# Nanobody variants against a bacterial addiction module toxin

Target, a bacterial addiction module toxin: MWEVLESRLCKRQLKRAPKEVVKQYEAWKEVVQASGPRALRLIPGYRDHALKGEWKGARSSYLTKKWRVLYVVEGDRFEVLVLEVNPHDY

Starting nanobody (numbered sequentially, like the target): EVQLVESGGGLVQPGGSLRLSCAASGRTSSINAMAWYRQAPGKGRELVAGIRNPRNIKYADSVKGRFTISRDNAKNTLYLQMNSLRPEDTAVYYCAASDLYGSGDYIFVEKVITFWGQGTLVTVSS

Predicted starting complex, target first:
């Protein structure tokens, strides 16, 4: 059983996110809770991948074309911590 | 919810030492990690050192071997011992705290820091 924890930052971002993003985020959480974070890699639409640089140790999934969720896995505790849910800024 | 108050800044000669303190109050049980940041005039704010516990400490390359971060959880106080100070260490030093769970380096990313102190000025000059 995997637990999804949310940072203060991501909670604020979700309050301001479009309804569609919030719906996709809830679906994303259900995948993690039911099947664990590795299941995200099996869903092509998420384009789940490891981050580099200052975010090394974190991963990203796309929720929509523009919005993404940044998260970390604490495998020893069966926990995923969501750091951000925000628009992609390239 | 959490208040951070720095002290110990001042004027010191090159090669000298200072010890900064940061007292945390309020909902301190929610604090996972603490850090010192600094901002020199006209520059961005940068991480100096961060600590979750004695086995999880990060230093900026520019301060390794000269600065020591420590944390007294019983007193909810963060310290920075600064030795062999140089003029380029001149900056406002900020205490920072995160309630972000976990132990990876991401806990010290400025964007995810939740609580900030007011800053204390350190000037290193002849």
């Amino acid at each position: 059983m995997w637990e999804v924890l949310e940072s203060r930052l991501c909670k604020r971002q979700l309050k301001r996110a479009p309804k569609e993003v919030v719906k996709q985020y809830e679906a994303w959480k259900e995948v993690v809770q039911a099947s664990g974070p590795r299941a995200l890699r099996l869903i092509p639409g998420y384009r789940d991948h490891a981050l580099k640089g200052e975010w090394k140790g974190a991963r990203s999934s796309y929720l929509t074309k523009k919005w993404r969720v940044l998260y970390v896995v604490e495998g020893d505790r069966f926990e995923v911590l969501v750091l951000e849910v925000n628009p992609h800024d390239y | 919810e959490v208040q951070l108050v720095e002290s110990g800044g001042g004027l010191v000669q090159p090669g000298g030492s200072l010890r900064l303190s940061c007292a945390a109050s309020g909902r301190t049980s929610s604090i996972n990690a603490m850090a010192w940041y600094r901002q020199a005039p006209g520059k961005g704010r940068e991480l100096v050192a961060g600590i979750r516990n004695p086995r999880n400490i990060k230093y900026a390359d520019s301060v390794k071997g000269r600065f020591t971060i420590s944390r007294d959880n019983a007193k909810n106080t963060l310290y920075l011992q600064m030795n062999s100070l140089r003029p380029e260490d001149t900056a406002v030093y900020y205490c920072a705290a995160s309630d972000l769970y976990g132990s990876g380096d991401y806990i010290f990313v400025e964007k995810v820091i939740t609580f900030w102190g007011q800053g204390t000025l350190v000037t290193v000059s002849s």

All structures and binding outcomes described here were computed, and none was measured.

## 1. Val112→Leu

Once Val112→Leu was made in the binder's CDR3 loop, the predicted interaction with the target was strengthened. The starting nanobody had no reliable placement, whereas Leu112 settled against the target's Leu9, Trp55 and Leu83. Leucine's extra reach probably suited this hydrophobic patch. The variant became the working design.

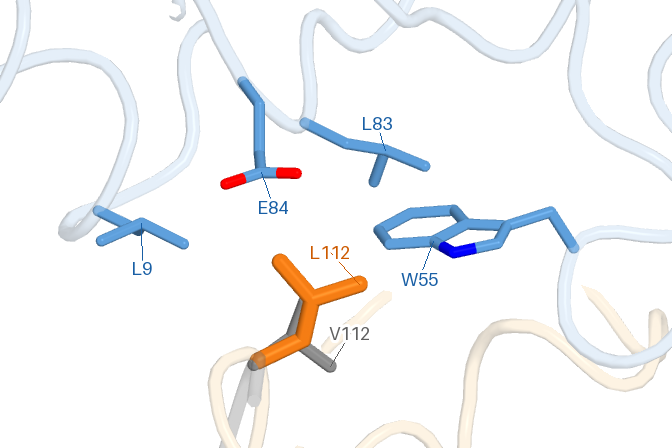
Val112→Leu, with the old side chain in gray, the new one in orange, and target Leu9, Trp55, Leu83 and Glu84 in blue. Dashes in these pictures mark polar contacts in a single prediction; the text goes by what most predictions agree on, which may be fewer bonds.

## 2. Lys111→Gly

Judged against the working design, the Lys111→Gly variant's predicted hold was looser. This CDR3 lysine had rested against target Leu9, Trp55 and Glu84, forming a salt bridge with the glutamate. Glycine offers neither charge nor an aliphatic stem, which may explain why the binder's placement became uncertain. Lys111 stayed.

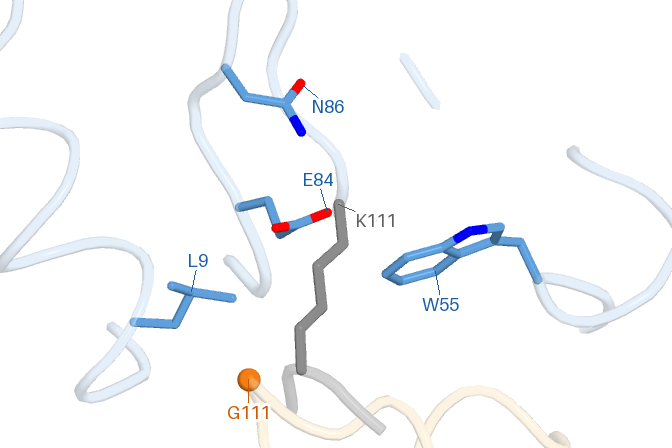
Lys111→Gly beside target Leu9, Trp55, Glu84 and Asn86.

## 3. Arg52→Gln and Lys111→Gly

Arg52→Gln in CDR2, combined with Lys111→Gly, was expected to weaken binding. Arg52 had made no consistent target contact, while removing Lys111 again cost the salt bridge to target Glu84. No dependable pose emerged and the pair was dropped. Glutamine did not rescue the glycine variant, but was never tested alone.

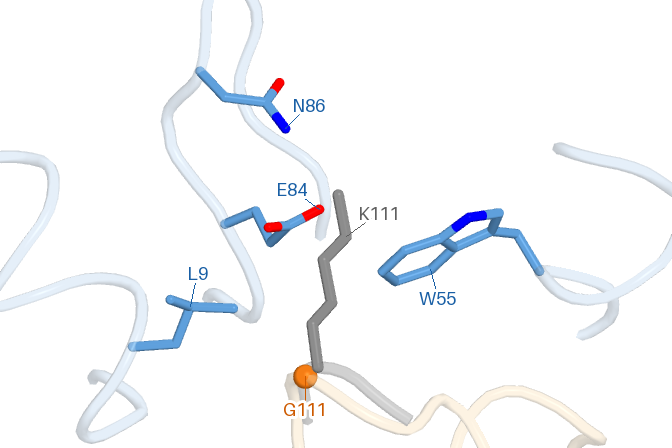
The Lys111→Gly half of the pair, with target Leu9, Trp55 and Glu84.

## 4. Val109→Ile

Following Val109→Ile in CDR3, the modelled complex was more stable. Both side chains lay against target Glu54 and Trp55, so no new partner accounted for the gain. Isoleucine's additional carbon may have filled the same space more snugly. Ile109 joined Leu112 in the working design.

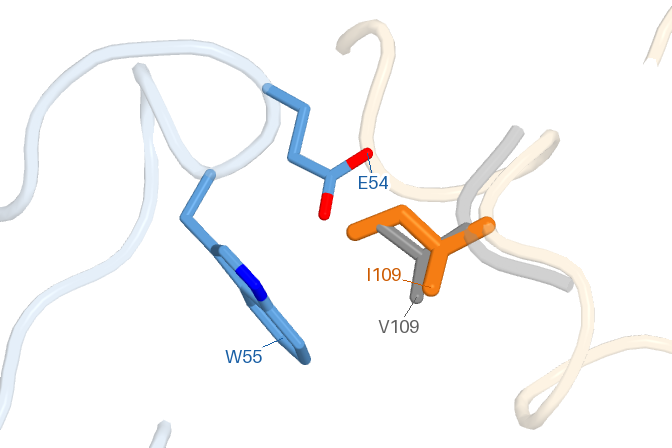
Val109→Ile next to target Glu54 and Trp55.

## 5. Tyr101→Ile

Tyr101→Ile in CDR3 was expected to leave the strength of the complex about unchanged. Tyrosine had leaned on target Leu5, Glu74 and Leu81, while isoleucine only grazed Leu5, Glu79 and Leu81. Giving up that packing at no clear cost suggested that the ring contributed little. The working design kept Tyr101.

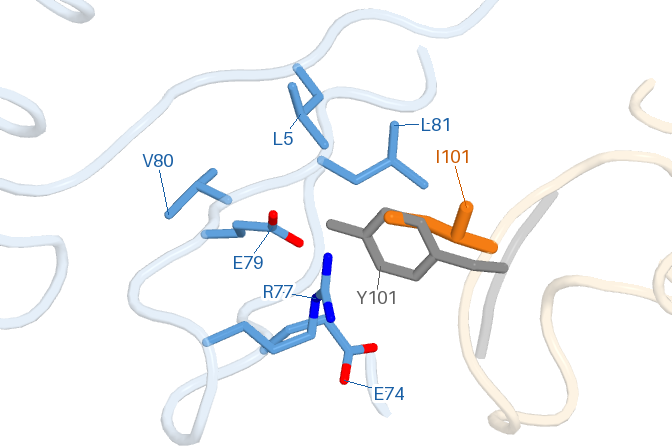
Tyr101→Ile near target Leu5, Glu74, Glu79 and Leu81.

## 6. Leu100→Ser

In the prediction, Leu100→Ser rendered the binder far less sticky toward the target. This CDR3 leucine had covered Leu81 and Leu83, two strand residues of the target, and without it the binder could not be placed reliably. Small, polar serine was probably a poor match for those nonpolar side chains. Leu100 was retained.

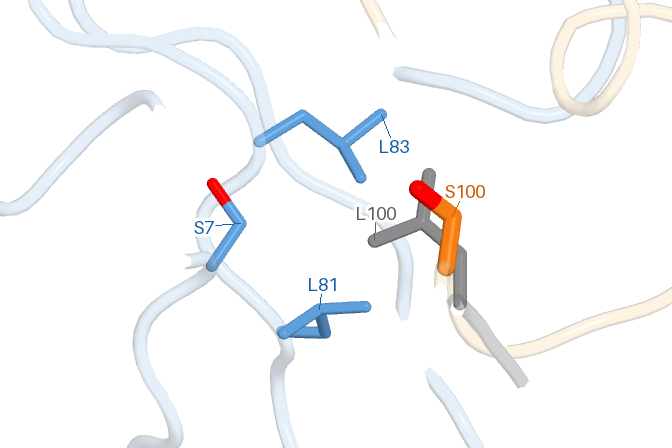
Leu100→Ser with target Ser7, Leu81 and Leu83.

## 7. Ile109→His

Once Ile109→His was made, the computed interaction was undermined. Histidine kept isoleucine's contacts with target Glu54 and Trp55 and added a hydrogen bond to Glu54, but the binder's Lys111 lost its contact with Trp55. The new bond apparently did not compensate for replacing an aliphatic side chain with a polar ring. Ile109 stayed.

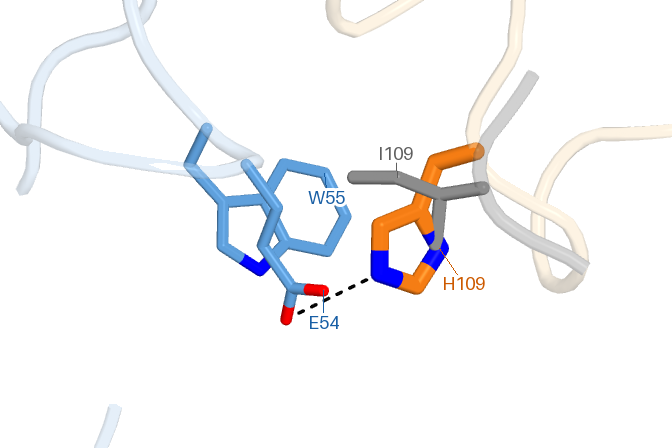
Ile109→His alongside target Glu54 and Trp55.

## 8. Gly102→Tyr

Compared with the working design, the Gly102→Tyr variant had a looser predicted hold. The CDR3 glycine had no lasting target contact, whereas tyrosine met target Val72, Glu74 and Leu81 and hydrogen-bonded to Glu79. Meanwhile, binder Leu100 lost target Leu83, and binder Tyr101 lost target Glu74. The ring may have displaced its neighbors, or the loop may have needed glycine's flexibility. The swap was set aside.

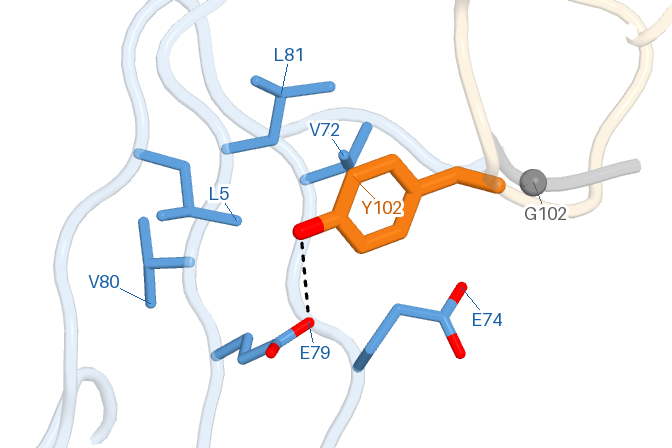
Gly102→Tyr among target Val72, Glu74, Glu79 and Leu81.

## 9. Lys111→Tyr

Lys111→Tyr was expected to weaken binding greatly. In the working design, lysine touched target Trp55 and formed its salt bridge with Glu84; with tyrosine, no trustworthy pose was found. A hydroxyl can donate a hydrogen bond but supplies no positive charge, a likely reason for the loss. Lys111 was kept.

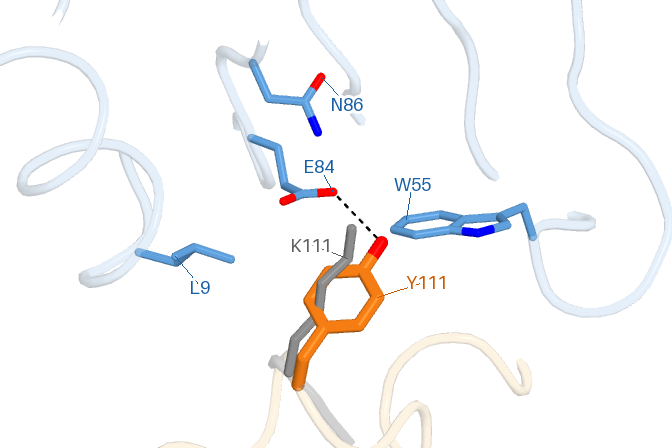
Lys111→Tyr near target Leu9, Trp55, Glu84 and Asn86.

## 10. Lys111→Phe

Following Lys111→Phe, the modelled complex was far less stable. Lysine's contacts with target Trp55 and Glu84 again gave way to an uncertain placement, and the swap was discarded. With glycine and both aromatics faring worse, the position seemed to call for a flexible, positively charged side chain.

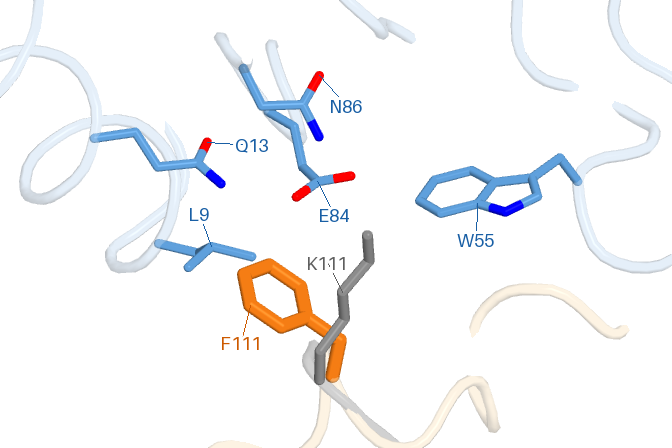
Lys111→Phe overlaid on the working design's pose, with target Leu9, Gln13, Trp55 and Glu84.

## 11. Leu112→Met

Leu112→Met was expected to leave the complex about as strong as before. In the working design of this stage, Leu112 touched target Trp55, whereas methionine lay against Leu9 and Leu83. One hydrophobic side chain apparently substituted for the other by using a different part of the same patch. Leu112 remained.

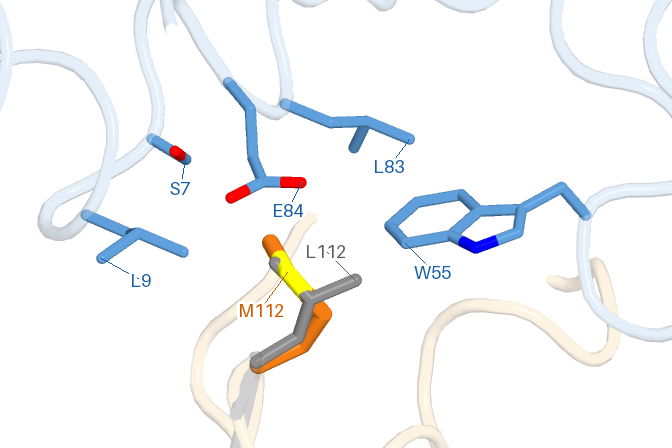
Leu112→Met beside target Leu9, Trp55 and Leu83.

## 12. Tyr106→Pro

As modelled, Tyr106→Pro in CDR3 made the binder much less sticky. Tyrosine had sat against the target's strand residues Val72 and Leu83, and the proline variant had no well-defined position on the target. Proline removes the aromatic ring and also restricts the backbone, so lost packing and a distorted loop were both plausible causes. It was not adopted.

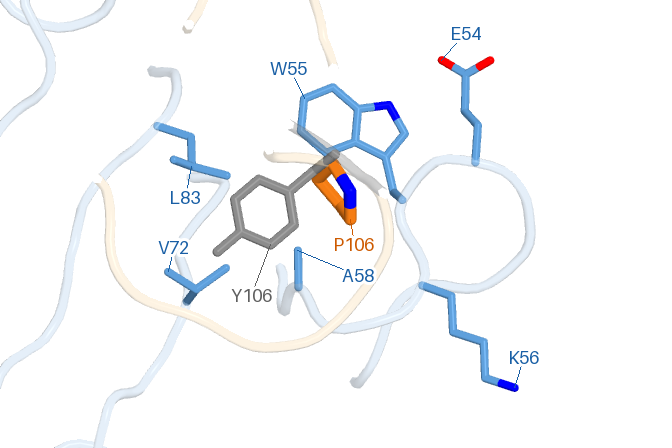
Tyr106→Pro with target Glu54, Trp55, Val72 and Leu83.

## 13. Leu112→Glu

With Leu112→Glu in place, the predicted interaction was severely undermined. Leucine had contacted target Trp55, but the glutamate variant could not be positioned with confidence. Burying a carboxylate in a hydrophobic patch is costly, and nearby target Glu84 may have added repulsion. The working design kept Leu112.

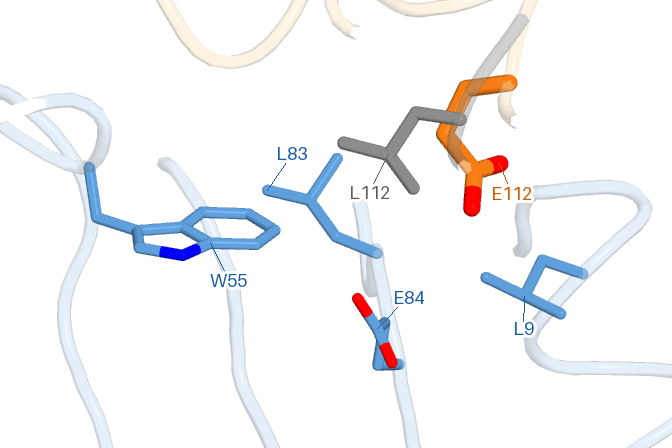
Leu112→Glu near target Leu9, Trp55, Leu83 and Glu84.

## 14. Leu100→His and Tyr101→Met

Judged against the working design, the variant carrying Leu100→His and Tyr101→Met had a far looser computed hold. Leu100 had engaged target Leu81 and Leu83, and Tyr101 target Leu5, Glu74 and Leu81; the new pair gave no credible pose. The earlier single swaps made the loss of leucine the likelier cause, although this design could not separate the two. Neither was kept.

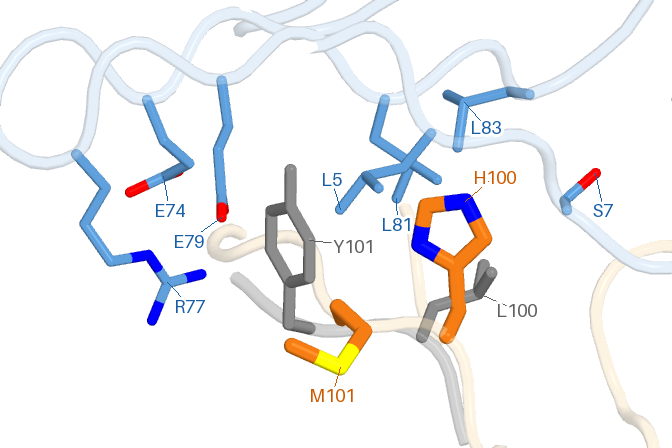
Leu100→His and Tyr101→Met superposed on the working design's pose, with target Leu5, Glu74, Leu81 and Leu83.

## 15. Tyr106→Val

Tyr106→Val was expected to leave binding roughly as it was. Valine exchanged tyrosine's contacts with target Val72 and Leu83 for one with Trp55, while binder Leu100 lost touch with target Leu83. An aromatic ring thus seemed dispensable here, perhaps because valine found another nonpolar partner. The swap was not carried forward.

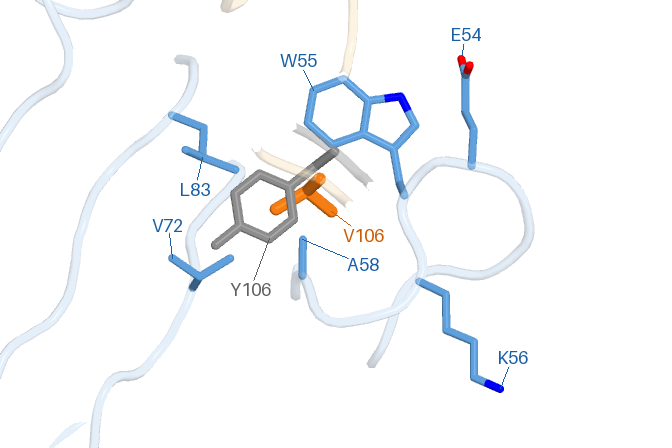
Tyr106→Val among target Glu54, Trp55, Val72 and Leu83.

## 16. Tyr101→Arg and Tyr106→Trp

Together, Tyr101→Arg and Tyr106→Trp were expected to strengthen the complex greatly. Trp106 kept tyrosine's contacts with target Val72 and Leu83, added Trp55, and formed a backbone-to-backbone hydrogen bond with Glu54. Arg101 merely brushed target Leu81, giving up Leu5 and Glu74, and binder Leu100 lost target Leu83.

The broad indole, spanning the target's loop and strand residues, offered a plausible explanation. Neither swap was made alone, however, so the gain belonged to the pair. Both entered the working design.

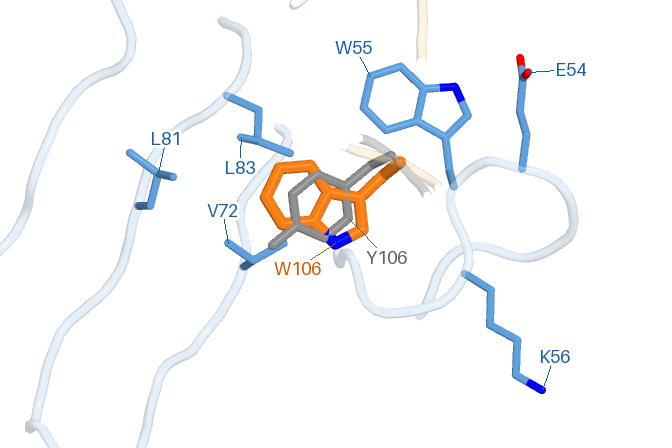
The Tyr106→Trp half of the pair, with target Glu54, Trp55, Val72 and Leu83.

## 17. Trp106→Arg

In the prediction, Trp106→Arg left the binder far less sticky. Tryptophan had bridged target Trp55, Val72 and Leu83 while its backbone bonded to Glu54; with arginine, the binding pose was unresolved. Arginine is also large, but its charged tip probably suited this nonpolar surface poorly. Trp106 stayed.

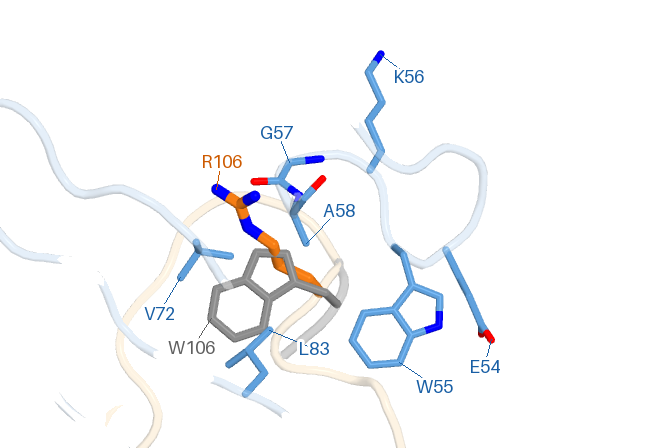
Trp106→Arg overlaid on the working design's pose, near target Glu54, Trp55, Lys56, Val72 and Leu83.

## 18. Trp106→Asn

Once Trp106→Asn was made, the modelled interaction was sharply weakened. No reliable pose remained. Asparagine could in principle make the same backbone bond to target Glu54, so the likelier problem was a short, polar side chain facing Trp55, Val72 and Leu83. The earlier tolerance of small, nonpolar valine pointed to polarity more than size. Trp106 was retained.

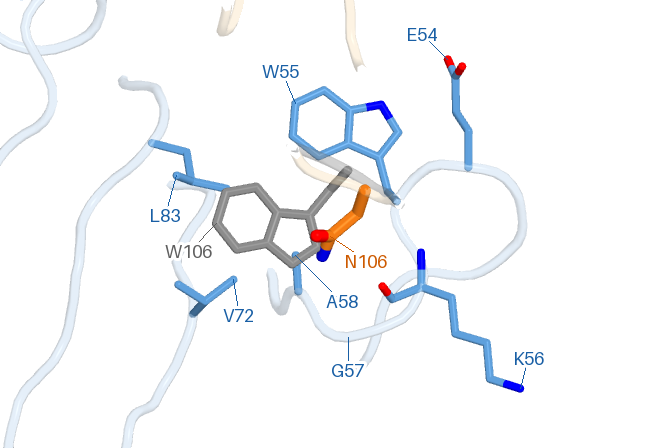
Trp106→Asn superposed on the working design's pose, with target Glu54, Trp55, Val72 and Leu83.

## The final design and what the target wants

Design 16 was the best overall, carrying Tyr101→Arg, Tyr106→Trp, Val109→Ile and Val112→Leu. Its predicted binding was far better than that of the starting nanobody, although confidence in the modelled interface was only moderate.

Final sequence: EVQLVESGGGLVQPGGSLRLSCAASGRTSSINAMAWYRQAPGKGRELVAGIRNPRNIKYADSVKGRFTISRDNAKNTLYLQMNSLRPEDTAVYYCAASDLRGSGDWIFIEKLITFWGQGTLVTVSS

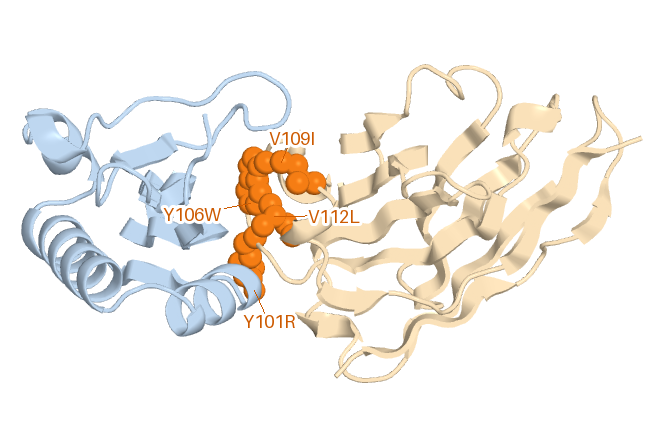
The whole final complex, with the target in pale blue, the binder in pale orange, and side chains that differ from the start as orange spheres.

CDR3 carried the interface, much of it gathered around target Trp55 and Leu83. The predictions favored hydrophobic side chains at four binder positions: leucine at 100, against target Ser7 and Leu81; tryptophan at 106, across Trp55, Val72 and Leu83; isoleucine at 109, against Glu54 and Trp55; and leucine at 112, against Trp55 and Leu83, with methionine a comparable alternative. They also favored lysine at 111, lying along target Leu9 and Trp55 and pairing with Glu84.

Binder position 101 appeared more permissive, although Trp106 was only ever assessed alongside Arg101. The binder's Thr114 and Phe115 both touched Arg8 in a target helix, but were never varied.

The predictions disfavored polar or charged replacements at the four hydrophobic positions, proline at 106, tyrosine in place of Gly102, and glycine or an aromatic ring at 111. Extra hydrogen bonds did not guarantee improvement, as His109 and Tyr102 showed. The favored designs combined close nonpolar packing with an intact salt bridge to target Glu84.